Fitting a nanobody to a DUF427 domain-containing protein

A lysine stood out in the site studied on this DUF427 domain-containing protein, a positive charge on a strand among tyrosines and a tryptophan. The starting nanobody reached it with an aspartate in its CDR3 loop.

Target sequence: MVSNTTPAARPVKIPGKDHPITIERNPSRVVVTVAGKVIVDTQDALTLCEAHYPAVVYVPRKDIDMTLLERTDHATYCPYKGDCAYFSIPAGGERAVNAVWTYENPYEAVAQIRNHLAFYPDRVDAIDERPAASTDN

Starting nanobody: EVQLVESGGGLVQPGGSLRLSCAASGFTFSSYYMSWVRQAPGKGLEWIGRISLFGSTDYNPSLQSLVTISRDNSKNTLYLQMNSLRAEDTATYYCARTEGDAYGNMDYWGQGTTVTVSS

Predicted complex (target, then binder):
């Protein structure tokens, strides 16, 4: 394996056949629970599918009380998605440190995840995808 | 300085099992999500799965019945158990350190260990 040396400029990659990324509306009611409390309950979530990875649920920022989250100094970079910022969920204690990520300025190919948050499944109590209610009630 | 060294590859008969190891050094192993990825001859990279720093795992849905990922943080070692191997599992297997979101960008890779499934 050749060097892990980083180029002078950060690489930017475009999703394609070798590394596909798709983003679709998640039709489910998505409920996220931490420390026994619901912190997200939305029907406006997105599902991001990337390469061979399990699907990731992105919840809109408008549907979470941001006062429950604490922005941290942790930051990472994805060549497909851009700069990644993080929040902890204080109610979740040490397990929930940096449990939430977001791409505040995502690259064009994944622009749909702007203003959305995603959660590490093992750092929250649950991320439940429930059937949406029938329109016939 | 970050080093990942895979071992345990070799020739195995169809239906057989194999356990691969990945020795990590040069970083705080217990603080990182780790992944296994494979590349069959003439094919692209195929992500197998990852393990969190807390030990929970997620797998490529097409492989989840065939593989188990584990880690021993006291030995800085990542493992891949593969069962019921078939010819299509012939590949070079890489361990990788994951940085970023849950599945993230894999920033450091080992040199790989080759598994050949053949009678």
């Amino acid at each position: 394996m050749v060097s892990n040396t980083t180029p002078a400029a950060r690489p930017v990659k475009i999703p394609g056949k070798d590394h596909p990324i798709t983003i679709e509306r998640n039709p489910s009611r998505v409920v996220v629970t931490v420390a026994g409390k619901v912190i997200v309950d939305t029907q406006d979530a997105l599902t991001l599918c990337e390469a061979h990875y399990p699907a990731v649920v992105y919840v809109p920022r408008k549907d979470i009380d941001m006062t429950l989250l604490e922005r941290t100094d942790h930051a990472t970079y994805c060549p497909y998605k851009g700069d990644c910022a993080y929040f902890s969920i204080p109610a979740g204690g040490e397990r929930a440190v940096n449990a939430v990520w977001t791409y505040e300025n995502p690259y064009e190919a994944v622009a749909q995840i702007r203003n959305h948050l995603a959660f590490y499944p093992d750092r929250v109590d649950a991320i439940d995808e429930r059937p949406a209610a029938s329109t016939d009630n | 300085e970050v080093q990942l060294v895979e071992s345990g590859g070799g020739l195995v008969q169809p239906g057989g099992s194999l356990r691969l190891s990945c020795a990590a050094s040069g970083f705080t192993f217990s603080s990182y999500y780790m992944s296994w990825v494979r590349q069959a001859p003439g094919k692209g990279l195929e992500w197998i799965g990852r393990i969190s720093l807390f030990g929970s795992t997620d797998y490529n849905p097409s492989l989840q019945s065939l593989v188990t990922i584990s880690r021993d943080n006291s030995k800085n070692t990542l493992y891949l158990q593969m069962n019921s191997l078939r010819a299509e599992d012939t590949a070079t297997y890489y361990c990788a350190r994951t940085e970023g979101d849950a599945y993230g960008n894999m920033d450091y890779w080992g040199q790989g260990t080759t598994v050949t499934v053949s009678s």

All structures and effects on binding described here were computed by a model, and none was measured. Each variant was made from the best design so far, the parent, and its swaps were carried forward only if it scored above that parent.

The first swap, L53G, removed a CDR2 side chain that only grazed target R123. The variant scored far below the parent. Glycine made no steady contact, while binder F54 lost its packing against target R123 and binder S56 its hydrogen bond to target D122. The leucine may have held the loop in shape for its neighbours.

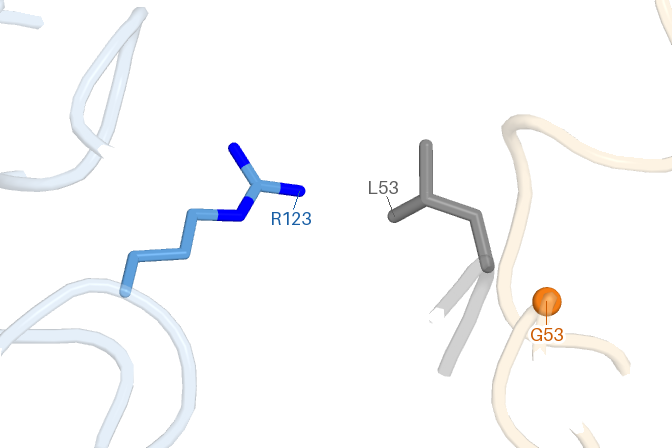
L53G beside target R123, with the old side chain in gray, the new residue in orange and the target in blue. Throughout, dashed lines are the polar contacts of just the one model drawn; a bond that most other predictions lack is treated as absent in the text.

Y103V replaced a CDR3 tyrosine that lay against target Y53, P54 and V56. By the model, this variant was far less likely to bind. It could not be placed reliably on the target, perhaps because valine was too short to cover that patch.

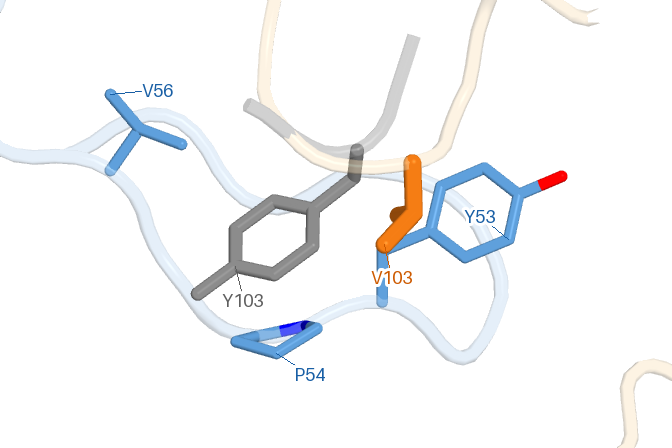
Binder Y103V with target Y53, P54 and V56.

A102L/N105V changed CDR3 where the alanine touched target W101 and Y120 and the asparagine touched target P79. The pair scored above the parent and was carried forward. Leucine kept the aromatic contacts and added target P121, while valine rested on target C78. Burying more nonpolar surface probably helped, although neither swap could be credited alone.

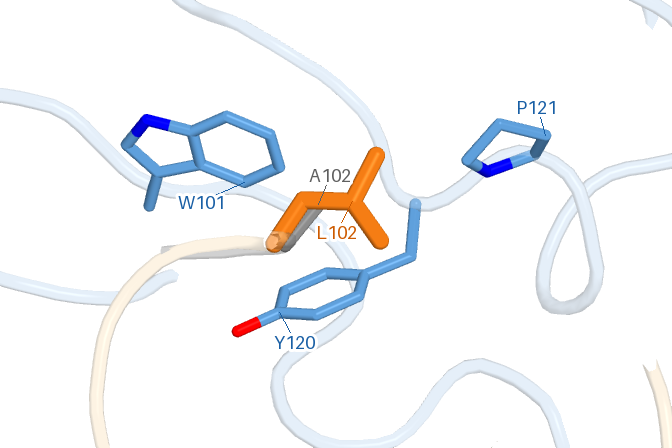
A102L with target W101, Y120 and P121.

S56T added a methyl group to a CDR2 serine that touched target D122 and hydrogen-bonded to it. The variant scored about level with the parent, which was retained. Threonine made the same contacts, as might be expected with the hydroxyl preserved.

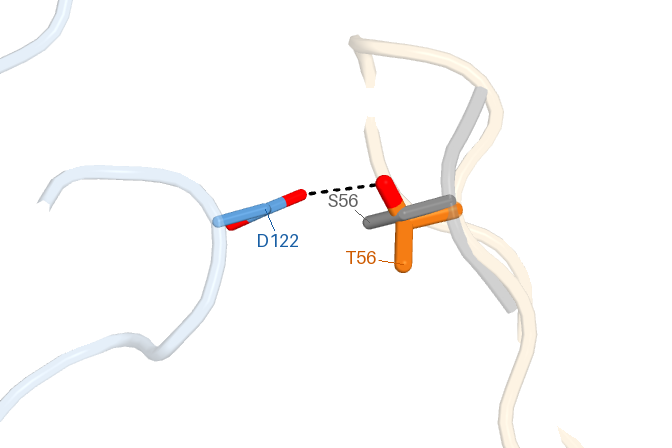
S56T with target D122.

G100V put a side chain on a CDR3 glycine whose backbone hydrogen-bonded to target Y86 and Y120. The result was expected to be a much weaker binder. Valine lay against target T76, Y77 and C78 without those bonds, although the backbone of binder D101 gained one to target Y120. A branched side chain probably hindered the close approach that glycine allowed.

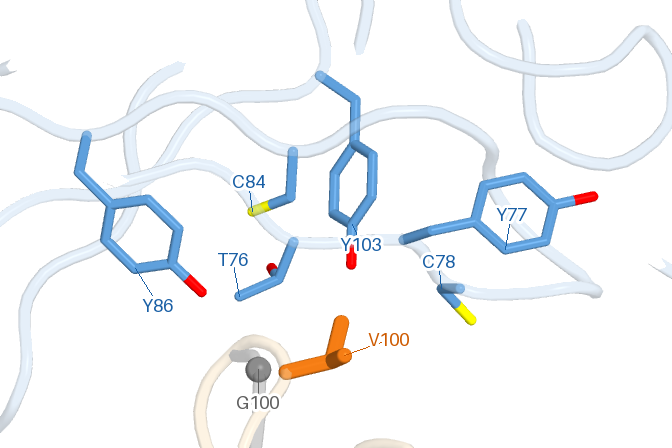
G100V with target T76, Y77, C78 and Y86.

L102P exchanged the CDR3 leucine that contacted target W101, Y120 and P121. It scored below the parent. Proline still met the aromatic residues but lost target P121, so its shorter reach or its constrained backbone may have been the cost.

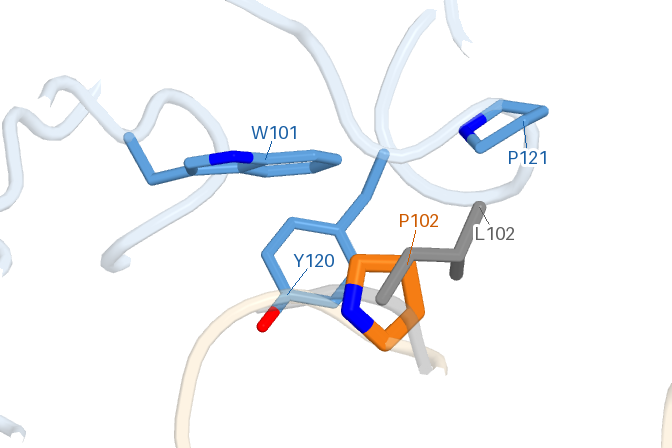
L102P with target W101, Y120 and P121.

L102S/V105N made the same leucine polar and restored asparagine where the binder's valine touched target C78. Binding became far less likely, by the model. Serine only brushed target E50 and K81, and asparagine hydrogen-bonded to the backbone of target Y77. Elsewhere, contacts with target H52, V56 and D122 were lost. The new bond apparently could not replace the nonpolar packing.

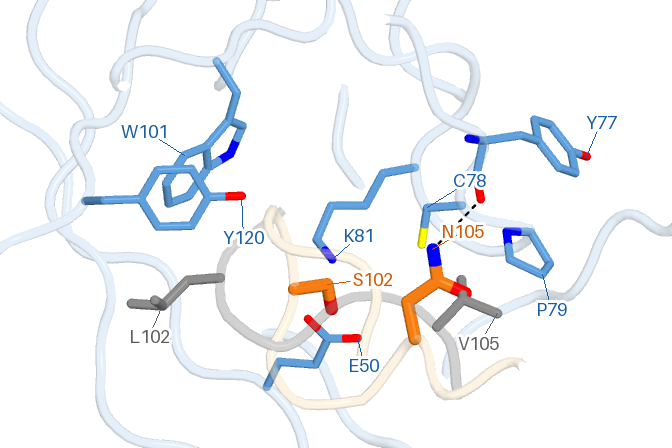
L102S/V105N with target E50, Y77, C78, K81, W101 and Y120.

L102F offered an aromatic ring to the leucine's partners, target W101, Y120 and P121. This variant was expected to be a weaker binder than the parent. Phenylalanine touched the same residues, so the contacts did not explain the loss. A rigid ring may simply have fitted less well.

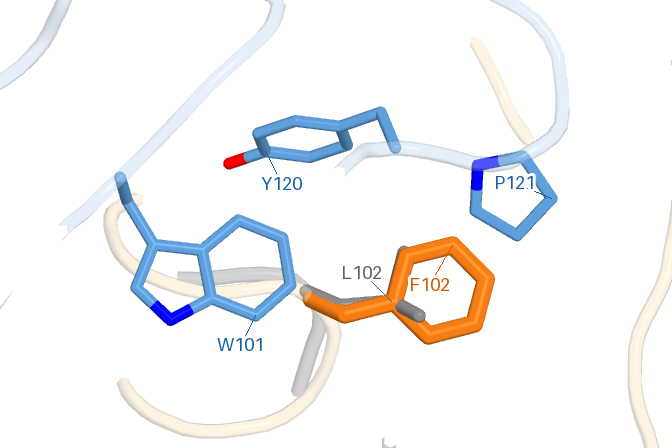
L102F with target W101, Y120 and P121.

Y59I/E99Q altered a CDR2 tyrosine that skimmed target P54 and a CDR3 glutamate that leaned on target T76. Together the swaps scored below the parent. Isoleucine remained marginal, and glutamine now hardly reached target T76. That looser contact, the lost charge or the missing ring could each have contributed.

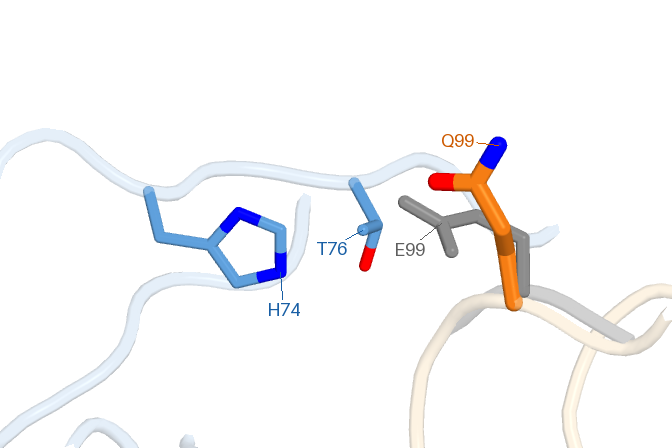
E99Q with target H74 and T76.

D101W replaced the CDR3 aspartate that formed a salt bridge with the site's lysine, K81. The aspartate also touched target W101 and Y103 and hydrogen-bonded to target Y103 and, through its backbone, Y86. The variant scored far below the parent, and the model found no convincing arrangement for the complex. Tryptophan removed the lysine's counter-charge and was probably too bulky as well.

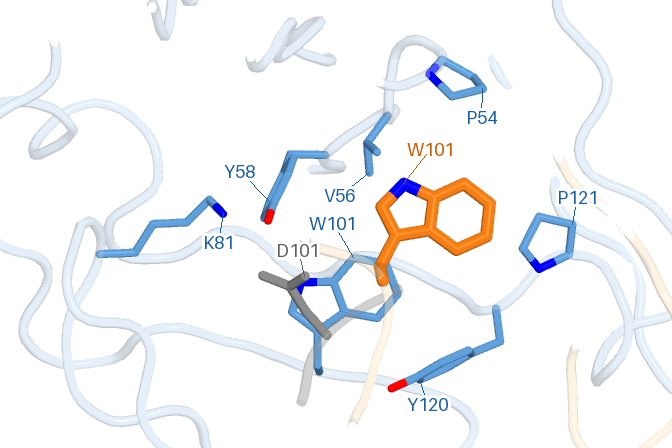
Binder D101W laid onto the parent's pose, with target Y58, K81, W101 and Y120.

G100Q/Y103I changed both the CDR3 glycine bonded to target Y86 and Y120 and the tyrosine covering target Y53, P54 and V56. A much weaker binder was expected, and its position on the target was uncertain. Both sites had already tolerated valine poorly, so either swap might have been enough.

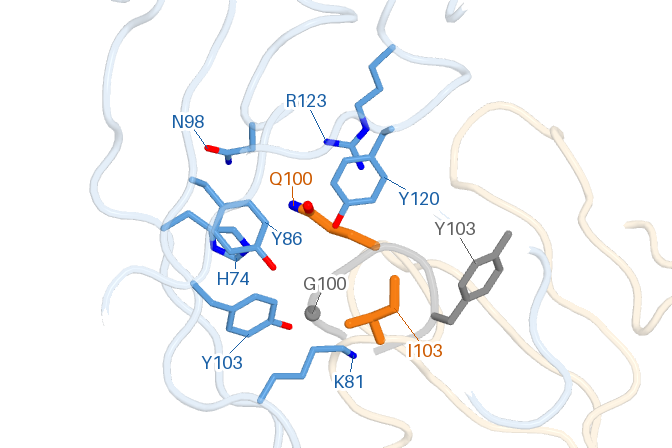
G100Q/Y103I laid onto the parent's pose, with target H74, K81, Y86, Y103 and Y120.

F54Y/L102G added a hydroxyl to the CDR2 ring lying against target R95 and R123, and removed the leucine side chain from target W101, Y120 and P121. The model rated this variant far less likely to bind. Tyrosine kept only target R95, and glycine scarcely met target Y120. Lost leucine packing would fit the earlier results, although the effect of F54Y was not separated.

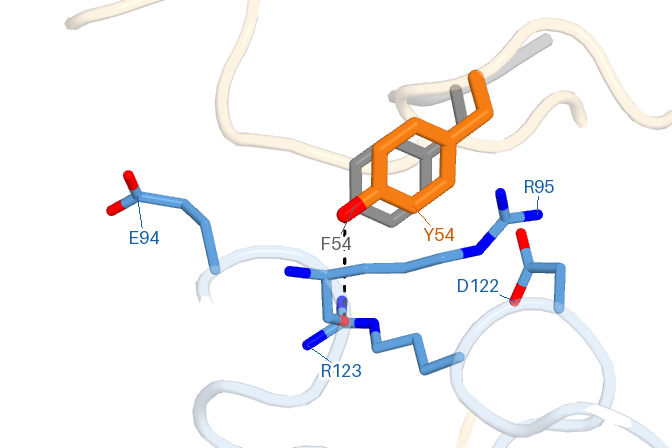
F54Y with target E94, R95, D122 and R123.

Y33K placed a positive charge in CDR1, where tyrosine had rested on target Y120 and R123 and hydrogen-bonded to the arginine. It scored far below the parent. No dependable pose emerged, and repulsion between the lysine and target R123 was a plausible cause.

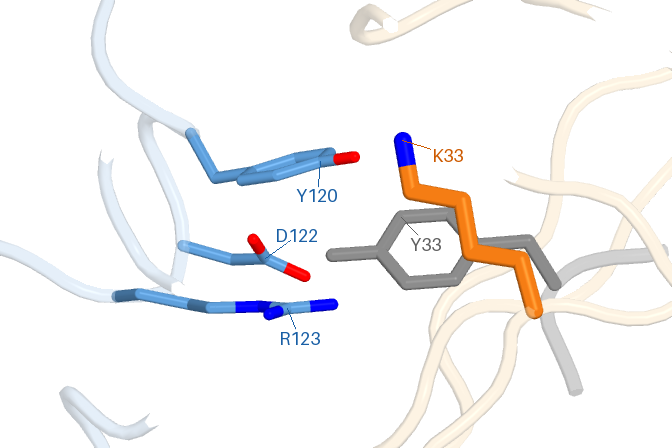
Y33K with target Y120, D122 and R123.

Y33D placed a negative charge at the same position, again removing the ring from target Y120 and R123. This variant was expected to be a stronger binder and became the parent. Aspartate made only glancing contact with those residues, so packing did not explain the gain. Longer-range attraction to target R123 would fit the opposite outcomes of aspartate and lysine.

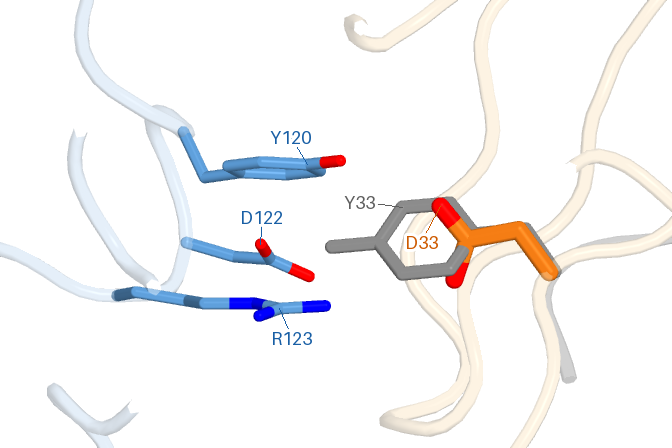
Y33D with target Y120, D122 and R123.

D58I/D101E replaced a CDR2 aspartate at the edge of target P54 and lengthened the CDR3 acid paired with target K81. The combination scored far below the parent. Isoleucine met target P121, while glutamate kept the salt bridge and reached target C84. The pose shifted, however: binder S52 and S56 lost their hydrogen bonds to target D122, and binder F54 left target R123. This disturbance of CDR2 probably outweighed the new contacts.

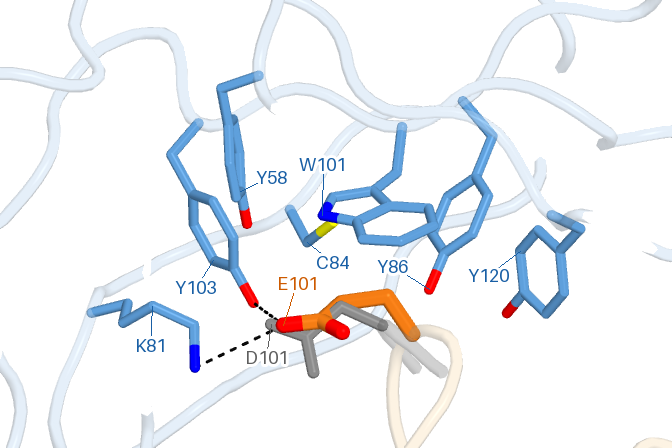
D101E, from D58I/D101E, with target K81, C84, Y86, W101 and Y103.

S56T/D101E changed the CDR2 serine bonded to target D122 along with the aspartate paired with target K81. By the model, this variant was more likely to bind, and both swaps were kept. Threonine held its hydrogen bond. Glutamate preserved the salt bridge, touched target C84 and bonded through its backbone to target Y86, while the backbone of binder L102 gained a bond to target Y120. Since S56T had been neutral in an earlier parent, the longer acid may have supplied the gain, though it was never tested alone. The comparison also pointed to D58I as the likely liability in the preceding variant.

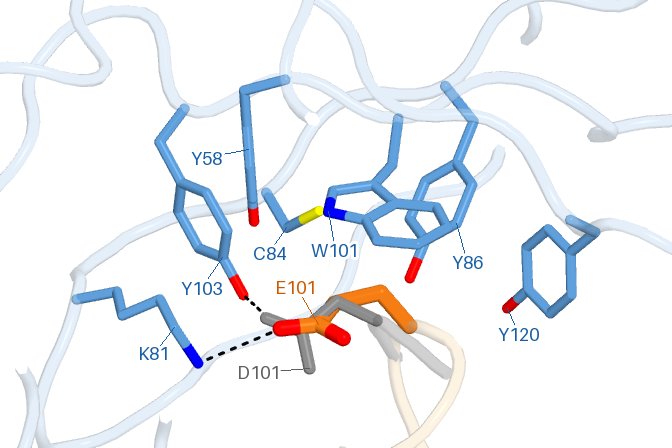
D101E, from S56T/D101E, with target K81, C84, Y86, Y103 and Y120.

That variant was the best overall. It carried Y33D/S56T/D101E/A102L/N105V, scored far above the starting nanobody and had a confidently predicted interface.

Final nanobody: EVQLVESGGGLVQPGGSLRLSCAASGFTFSSYDMSWVRQAPGKGLEWIGRISLFGTTDYNPSLQSLVTISRDNSKNTLYLQMNSLRAEDTATYYCARTEGELYGVMDYWGQGTTVTVSS

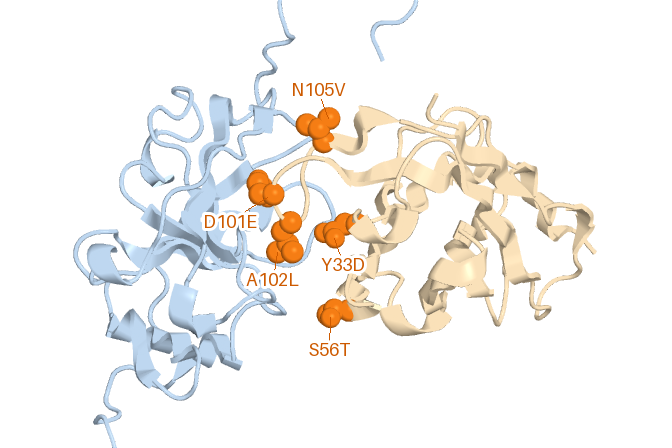
The final complex, with the target in pale blue, the binder in pale orange and side chains that differ from the start as orange spheres.

Against this target, the predictions favored a closely fitted CDR3. It had glycine at 100 for a close backbone approach, an acid at 101 for target K81, leucine at 102 against target W101, Y120 and P121, and tyrosine at 103 across target Y53, P54 and V56. In the best combination the acid was glutamate, and valine at 105 lay on target P79. Around that core, the favored binder had aspartate at 33 near target R123, hydroxyls at 52 and 56 for target D122, leucine retained at 53 and phenylalanine at 54 against target R95 and R123. Its framework W47, never varied, covered target H52, Y53 and P54. The predictions argued against lysine at 33, side chains at 100, a bulky neutral residue at 101, smaller or aromatic replacements at 102, short aliphatic ones at 103, and swaps that loosened CDR2 from target D122.